# Side-chain substitutions in a minibinder against phosphoribosyl-AMP cyclohydrolase

The site on phosphoribosyl-AMP cyclohydrolase posed a problem of mixed chemistry. Nonpolar side chains lay among carboxylates and exposed backbone groups, and a binder had to cover the former without stranding the latter, which give up hydrogen bonds to water when buried. All structures and outcomes described here were computed, and none was measured experimentally.

Target sequence: MDTATETPVAFQLKYDAAGLIPAICQDNATGDILMLGYMNSEAFARTLDSGTVWFFSRSRQELWNKGSTSGNYLYVVELVADCDRDALLVKVNPAGPTCHKGVRSCFHNPLHR

Starting binder sequence: GEYFELSKKFRKLADKMINEVLQKQDLEKEYRLILKYLMRRFIREQYKRYYKRNGKSDIEEFVEKYRELFESLFENMSPEEIIELFEKLFKEQQ

In silico complex, binder last:
Amino acid sequence: MDTATETPVAFQLKYDAAGLIPAICQDNATGDILMLGYMNSEAFARTLDSGTVWFFSRSRQELWNKGSTSGNYLYVVELVADCDRDALLVKVNPAGPTCHKGVRSCFHNPLHR
Amino acid sequence: GEYFELSKKFRKLADKMINEVLQKQDLEKEYRLILKYLMRRFIREQYKRYYKRNGKSDIEEFVEKYRELFESLFENMSPEEIIELFEKLFKEQQ
Repeated sequence: MDTATETPVAFQLKYDAAGLIPAICQDNATGDILMLGYMNSEAFARTLDSGTVWFFSRSRQELWNKGSTSGNYLYVVELVADCDRDALLVKVNPAGPTCHKGVRSCFHNPLHR
Repeated sequence: GEYFELSKKFRKLADKMINEVLQKQDLEKEYRLILKYLMRRFIREQYKRYYKRNGKSDIEEFVEKYRELFESLFENMSPEEIIELFEKLFKEQQ
């Protein structure tokens, strides 16, 4: 059997020099931007497999399943690459508040105040 | 009837069915992962429409209907063809 089959073009991603791609999580129901994290290829594979968002933590050098401690998983609805395929928009159904202290979005600190 | 509670039960049953269908196929890991994502996305959209129209449903019966559909796809199409089919279907639903 020929095992040289390549990843379908629609799922080919351009990872940066560190092997990472930024992933923006958006609430599919509201359009709200919830958080941004980074995925390596294994985090992406686990995201496809589980249907929940996995990241790679650069500071801890480890894979991280968003919500595994709190129960506030981000359930994947749709994965969308940008035009250069070097960033992802992940449309999700959040199981609860995405950010700590019960805040829905990690983008809650406006500048210019 | 809370849609969110039904969505949790639906998600578990759908994933179990999808895994069982894919387990029967001789697929490379990347193809299995991609198809799992596409099948999950597809059946969730169908369930959302069905629930909206009917208000409630027998989730087990619904999931088994789509098991038959998915098994038929793999009987009649290559993995590559199935992926292309799903991509076209999602593009047309924009």

The 94-residue binder initially engaged the site mainly through its second helix. Each candidate was made from, and compared with, the parent sequence, meaning the best design up to that point. Substitutions always refer to the binder.

1. Following Glu30Ala, predicted binding was greatly reduced. Glu30, in helix 2, had only grazed target Thr7, yet the candidate had no reliable placement on the target. So slight a contact did not explain the loss, and the glutamate was retained.

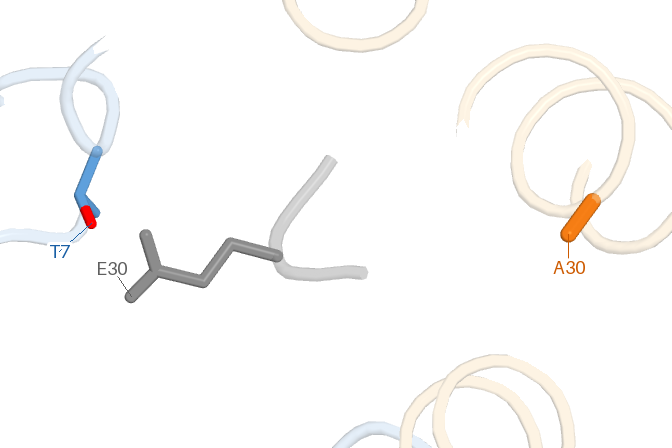
Glu30Ala near target Thr7, overlaid on the earlier design's pose, with the old side chain gray, the new one orange and target residues blue. Dashes in these pictures mark polar contacts in a single prediction; the discussion ignores those that don't recur across predictions.

2. When Arg11Glu + Arg40Gln was introduced, the modelled complex was much weaker, and its arrangement became uncertain. In the parent sequence, Arg11 of helix 1 lay against target Tyr75, while Arg40 of helix 2 hydrogen-bonded to the backbone of target Leu48 and Asp49. Removing positive charge near an acidic surface may have been costly, but the two substitutions could not be separated.

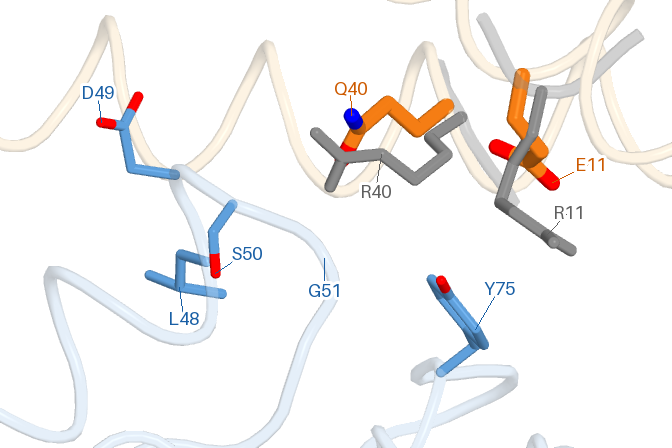
Arg11Glu + Arg40Gln with target Leu48, Asp49, Gly51 and Tyr75.

3. The effect of Tyr31Gln + Leu33Tyr on predicted binding was detrimental. In helix 2, Gln31 still touched target Thr5 but lost the tyrosine's contact with Pro8. Tyr33 met target Ala45, Leu48 and Asp49 as leucine had, while binder Lys36 lost its backbone hydrogen bond to Asp49. Either the missing ring at position 31 or the added bulk at 33 could have been responsible.

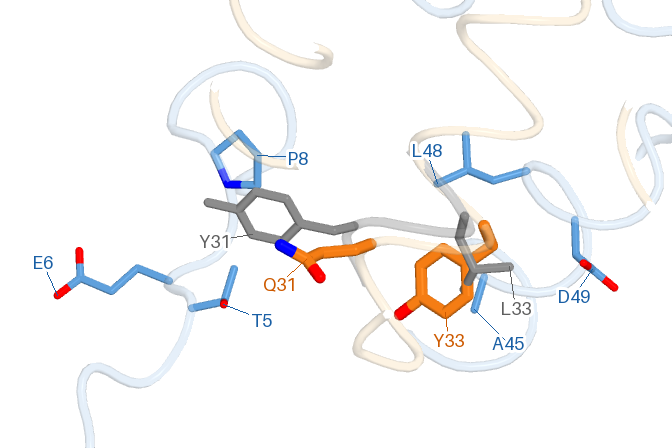
Tyr31Gln + Leu33Tyr with target Thr5, Pro8, Ala45, Leu48 and Asp49.

4. Lys36Gln shifted predicted binding downward. At this helix 2 position, glutamine preserved the packing and backbone hydrogen bond with target Asp49 but, being neutral, could not form the salt bridge. Because the substitution was made alone, it suggested that the charge itself mattered.

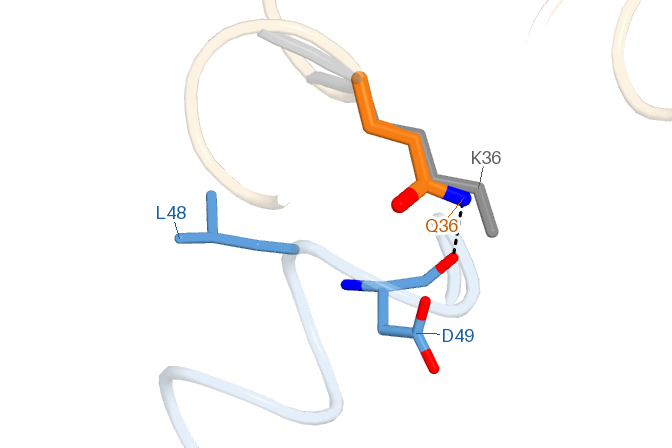
Lys36Gln beside target Leu48 and Asp49.

5. Edited by Arg11His + Arg44Gln, the binder was expected to hold the target more strongly. His11 stayed against target Tyr75 and added a hydrogen bond to the backbone of Ser50. Gln44, in helix 2, kept a backbone hydrogen bond to target Val76 but gave up the contacts with Val77. The compact, polar imidazole may have suited its surroundings, although neither substitution was tested alone. Both were carried forward.

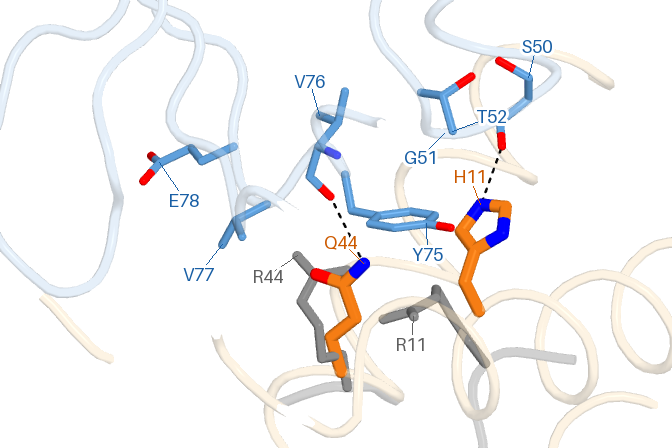
Arg11His + Arg44Gln with target Ser50, Tyr75, Val76 and Val77.

6. Benchmarked against the new parent sequence, Asp15Met + Tyr37Met ranked far lower for predicted binding and yielded no dependable model of the complex. Asp15, in helix 1, had merely brushed target Asp49 and Ser50. Tyr37, in helix 2, had packed against target Phe11, Leu48, Glu78 and Leu79 and hydrogen-bonded to the Leu79 backbone. Methionine offers neither a ring nor a hydroxyl, making the tyrosine the likelier source of the loss.

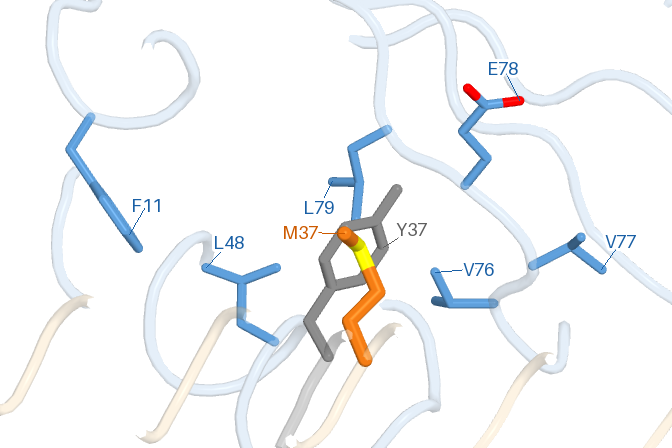
Tyr37Met with target Phe11, Leu48, Glu78 and Leu79.

7. Following His11Lys + Leu38Val, computed binding was reduced. Lys11 remained against target Tyr75 without bonding to Ser50, and the shorter Val38, in helix 2, no longer reached target Phe11. Binder Gln44 also lost its bond to target Val76. Both polar and nonpolar losses may therefore have contributed.

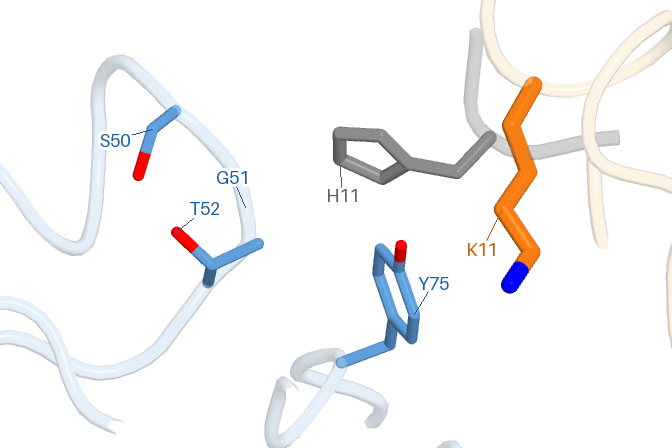
His11Lys with target Ser50, Gly51 and Tyr75.

8. When Lys29Tyr + Arg40Ser was introduced, the predicted complex was far weaker. Tyr29, at a helix 2 position previously without stable contact, barely reached target Ala45. Ser40 lost the arginine's backbone hydrogen bonds to target Leu48 and Asp49 and its packing on Gly51, and the salt bridge from binder Lys36 disappeared too. Serine was probably too short to span the gap.

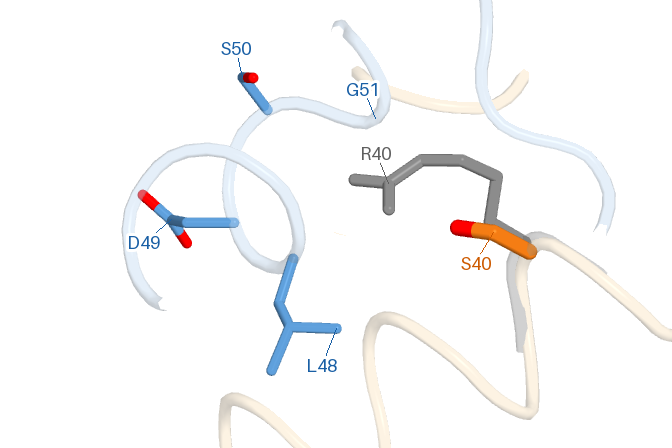
Arg40Ser facing target Leu48, Asp49, Ser50 and Gly51.

9. The effect of Ser7Phe on modelled binding was favorable. Serine, in helix 1, had already touched target Tyr75, but phenylalanine offered a broader nonpolar face, and binder Phe4 now joined it against that ring. The gain came despite lost backbone hydrogen bonds from binder His11 and Gln44, suggesting that covering Tyr75 outweighed them. This candidate became the parent sequence.

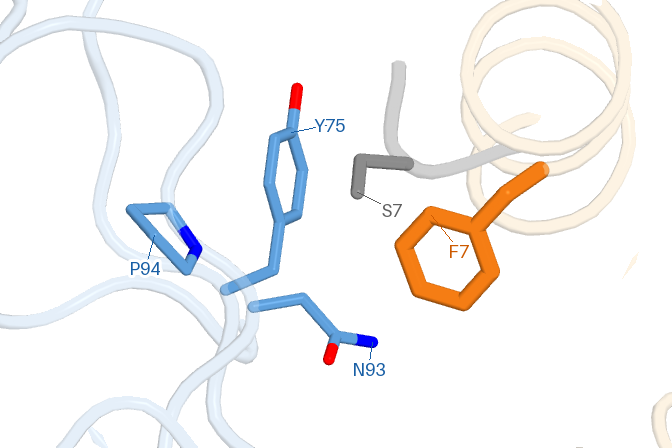
Ser7Phe with target Tyr75, Asn93 and Pro94.

10. Glu80Asn moved predicted binding in neither direction appreciably. Neither side chain at this helix 4 position held a lasting contact with the target, and the loss of packing between binder Tyr31 and target Pro8 carried no evident cost. The substitution was not kept.

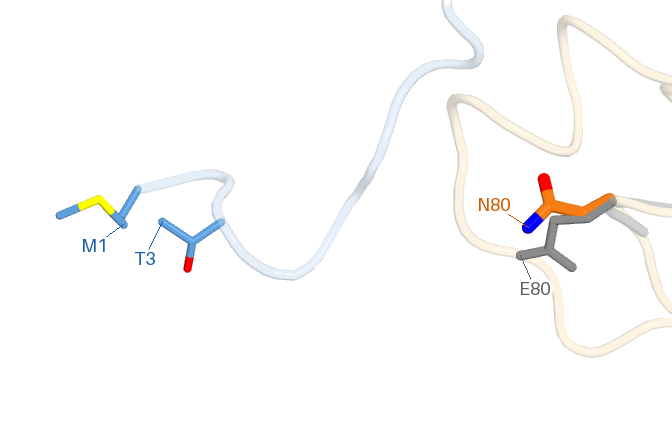
Glu80Asn with target Met1 and Thr3.

11. With Glu30Asn + Arg40Asn, the binder was expected to bind less strongly. Glu30 by now hydrogen-bonded to target Thr7, and asparagine did the same. Asn40, however, lost contact with target Leu48, Asp49 and Gly51, although binder Gln44 regained its bond to Val76. The result again pointed to the arginine's reach and hydrogen-bond donors, without isolating them.

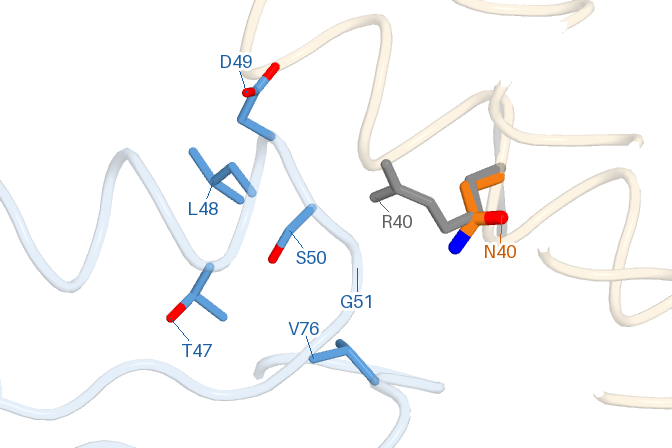
Arg40Asn with target Leu48, Asp49 and Gly51.

12. Compared with the parent sequence, Phe7Tyr + Leu33Met ranked much lower in predicted binding. Tyr7 still lay against target Tyr75, and Met33 retained target Ala45 and Leu48 but not Asp49. Binder His11 and Gln44 even gained contacts. An added hydroxyl or a more flexible chain might have been unfavorable, but the contacts did not account for so large a drop.

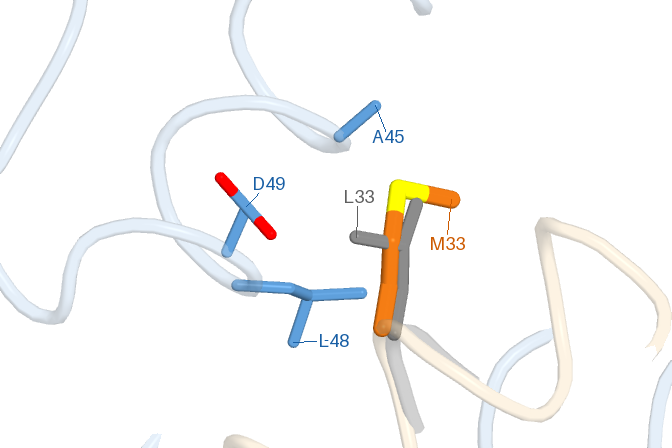
Leu33Met with target Ala45, Leu48 and Asp49.

13. Following Leu33Phe + Glu87Met, predicted binding was reduced. Phe33 touched the same target residues as leucine, Met87 in helix 4 settled against target Ala10, and binder His11 gained contacts with target Ser50 and Gly51. These additions did not explain the decline, though a poor fit of aromatic rings at position 33 would agree with the earlier tyrosine result.

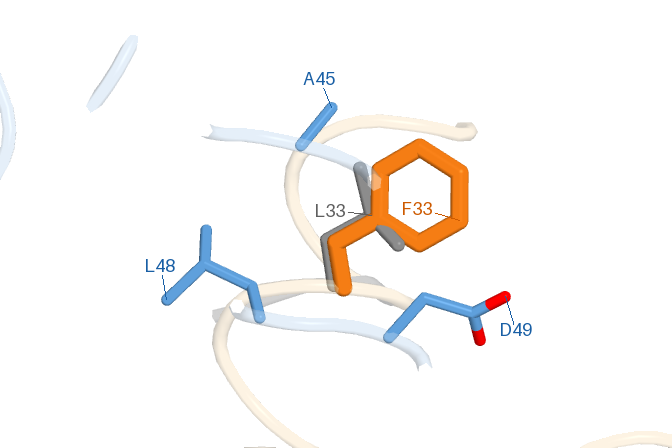
Leu33Phe with target Ala45, Leu48 and Asp49.

14. When Phe4Tyr + Lys36Arg was introduced, the computed complex was weaker. Arg36 reproduced the lysine's interactions with target Asp49, including the salt bridge. In helix 1, Phe4 had covered target Tyr75, Asn93, Pro94 and Ala95, whereas Tyr4 touched only Asn93. The hydroxyl may have displaced the ring, a loss that new contacts from binder Phe7 and His11 apparently did not offset.

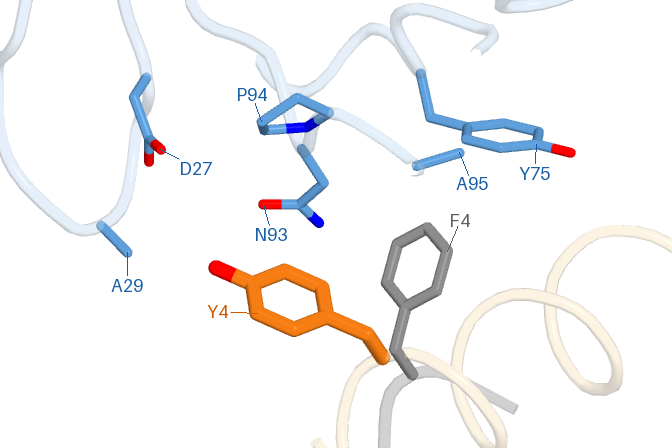
Phe4Tyr with target Tyr75, Asn93, Pro94 and Ala95.

15. The effect of Phe4Met + Glu75Lys on predicted binding was favorable. Met4 packed against target Tyr75, Asn93 and Ala95, though not Pro94, and binder His11 and Gln44 recovered their backbone hydrogen bonds. Binder position 75, in helix 3, had no persistent target contact before or after. Flexible methionine may have let the helices seat better, but a contribution from the charge reversal could not be excluded. Both substitutions entered the parent sequence.

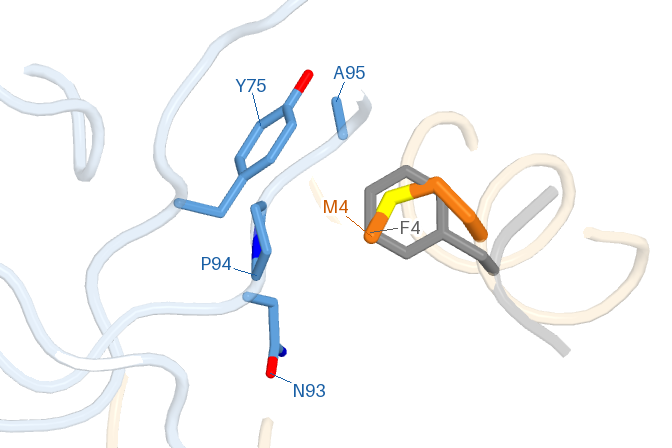
Phe4Met with target Tyr75, Asn93, Pro94 and Ala95.

16. Asp15Asn + Lys56Pro left predicted binding essentially level. Asn15 formed a hydrogen bond to the backbone of target Ser50, but binder His11 lost its own bond there, and binder Lys36 lost its backbone bond to Asp49. Position 56, in a loop, stayed clear of the target. Polar contacts seemed to have been traded, and neither substitution was adopted.

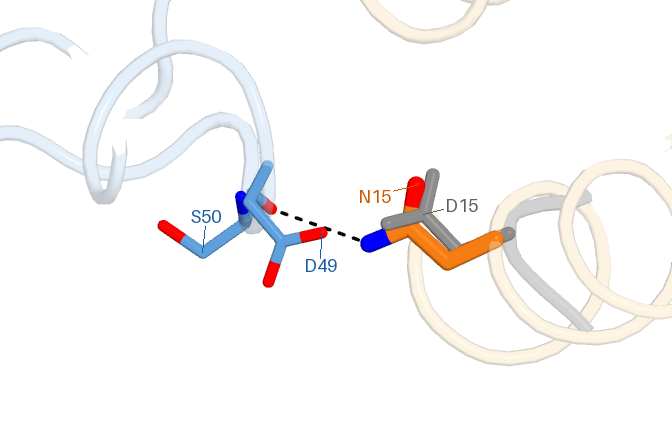
Asp15Asn beside target Asp49 and Ser50.

17. Edited by Gln23Ser, the binder was expected to bind about as strongly as before. This helix 1 position lay away from the interface. Binder Gln44 lost its bond to target Val76 without apparent penalty, suggesting that the bond was dispensable. The parent sequence was unchanged.

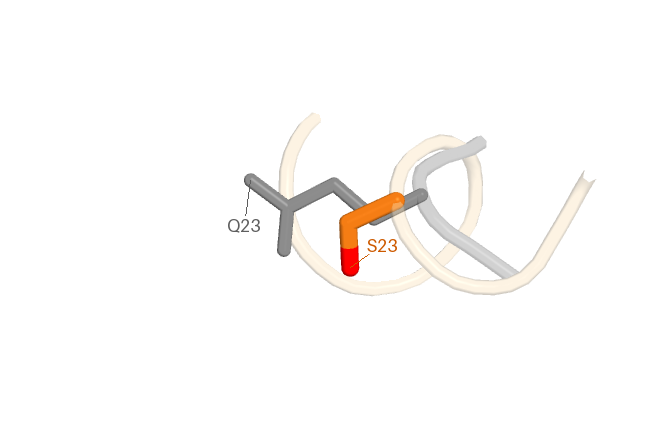
Gln23Ser, with no target residue near enough to be drawn.

18. Set against the parent sequence, Lys36Ala ranked lower for modelled binding. Alanine lost the interactions with target Asp49 and only skimmed Leu48. Binder Arg32 took up a salt bridge to Asp49, but binder Tyr37 and Leu38 came away from target Phe11, and binder Met4 from Asn93. A replacement charge from another position apparently could not stand in for the lysine.

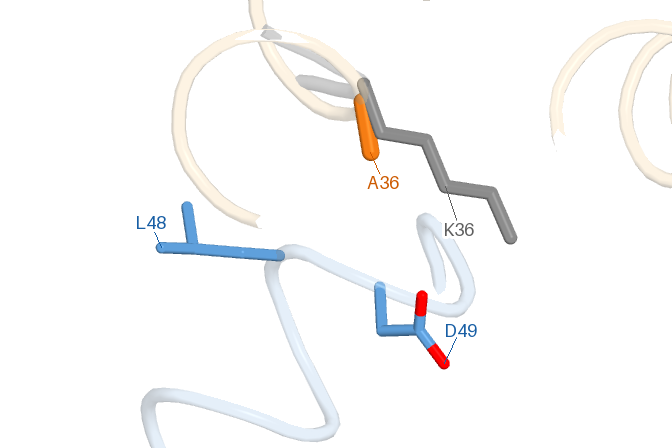
Lys36Ala beside target Leu48 and Asp49.

The best design was candidate 15, which carried Phe4Met + Ser7Phe + Arg11His + Arg44Gln + Glu75Lys. Its interface was modelled with confidence, and its predicted binding was far better than that of the starting design.

Final binder sequence: GEYMELFKKFHKLADKMINEVLQKQDLEKEYRLILKYLMRRFIQEQYKRYYKRNGKSDIEEFVEKYRELFESLFKNMSPEEIIELFEKLFKEQQ

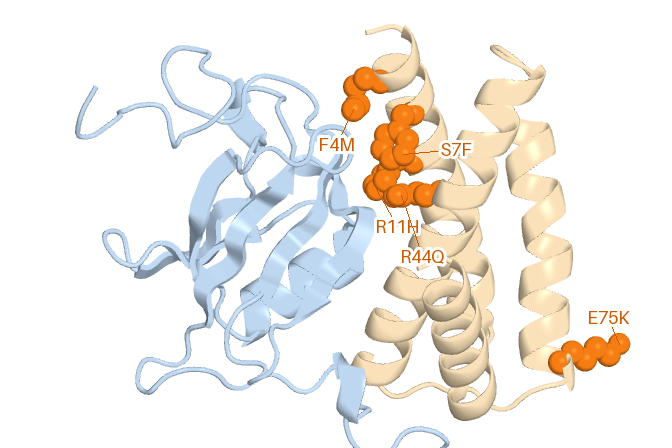
The whole final complex, with the target pale blue, the binder pale orange and the side chains that differ from the start as orange spheres.

The predictions favored a binder whose second helix matched both the polar and nonpolar parts of the site. Long, positive side chains served the polar parts: Lys36 paired with target Asp49, Arg40 reached the backbone of target Leu48 and Asp49, and Arg41, never varied, paired with target Glu78. Binder Tyr37, Ile34 and Leu38 covered target Phe11, with the tyrosine also bonding to the Leu79 backbone, while binder Leu33 fitted against target Ala45 and Leu48. On helix 1, the models favored nonpolar Met4 and Phe7 around target Tyr75, accompanied by His11.

The clearest changes to avoid, each tested alone, were removing the charge at binder position 36 and cutting Glu30 back to alanine. Paired substitutions argued less directly against shortening Arg40 or Leu38, replacing Tyr37 or Leu33, and placing tyrosine at position 4 or 7. Substitutions at binder positions 23 and 80 made little difference, and added contacts alone did not ensure better predicted binding.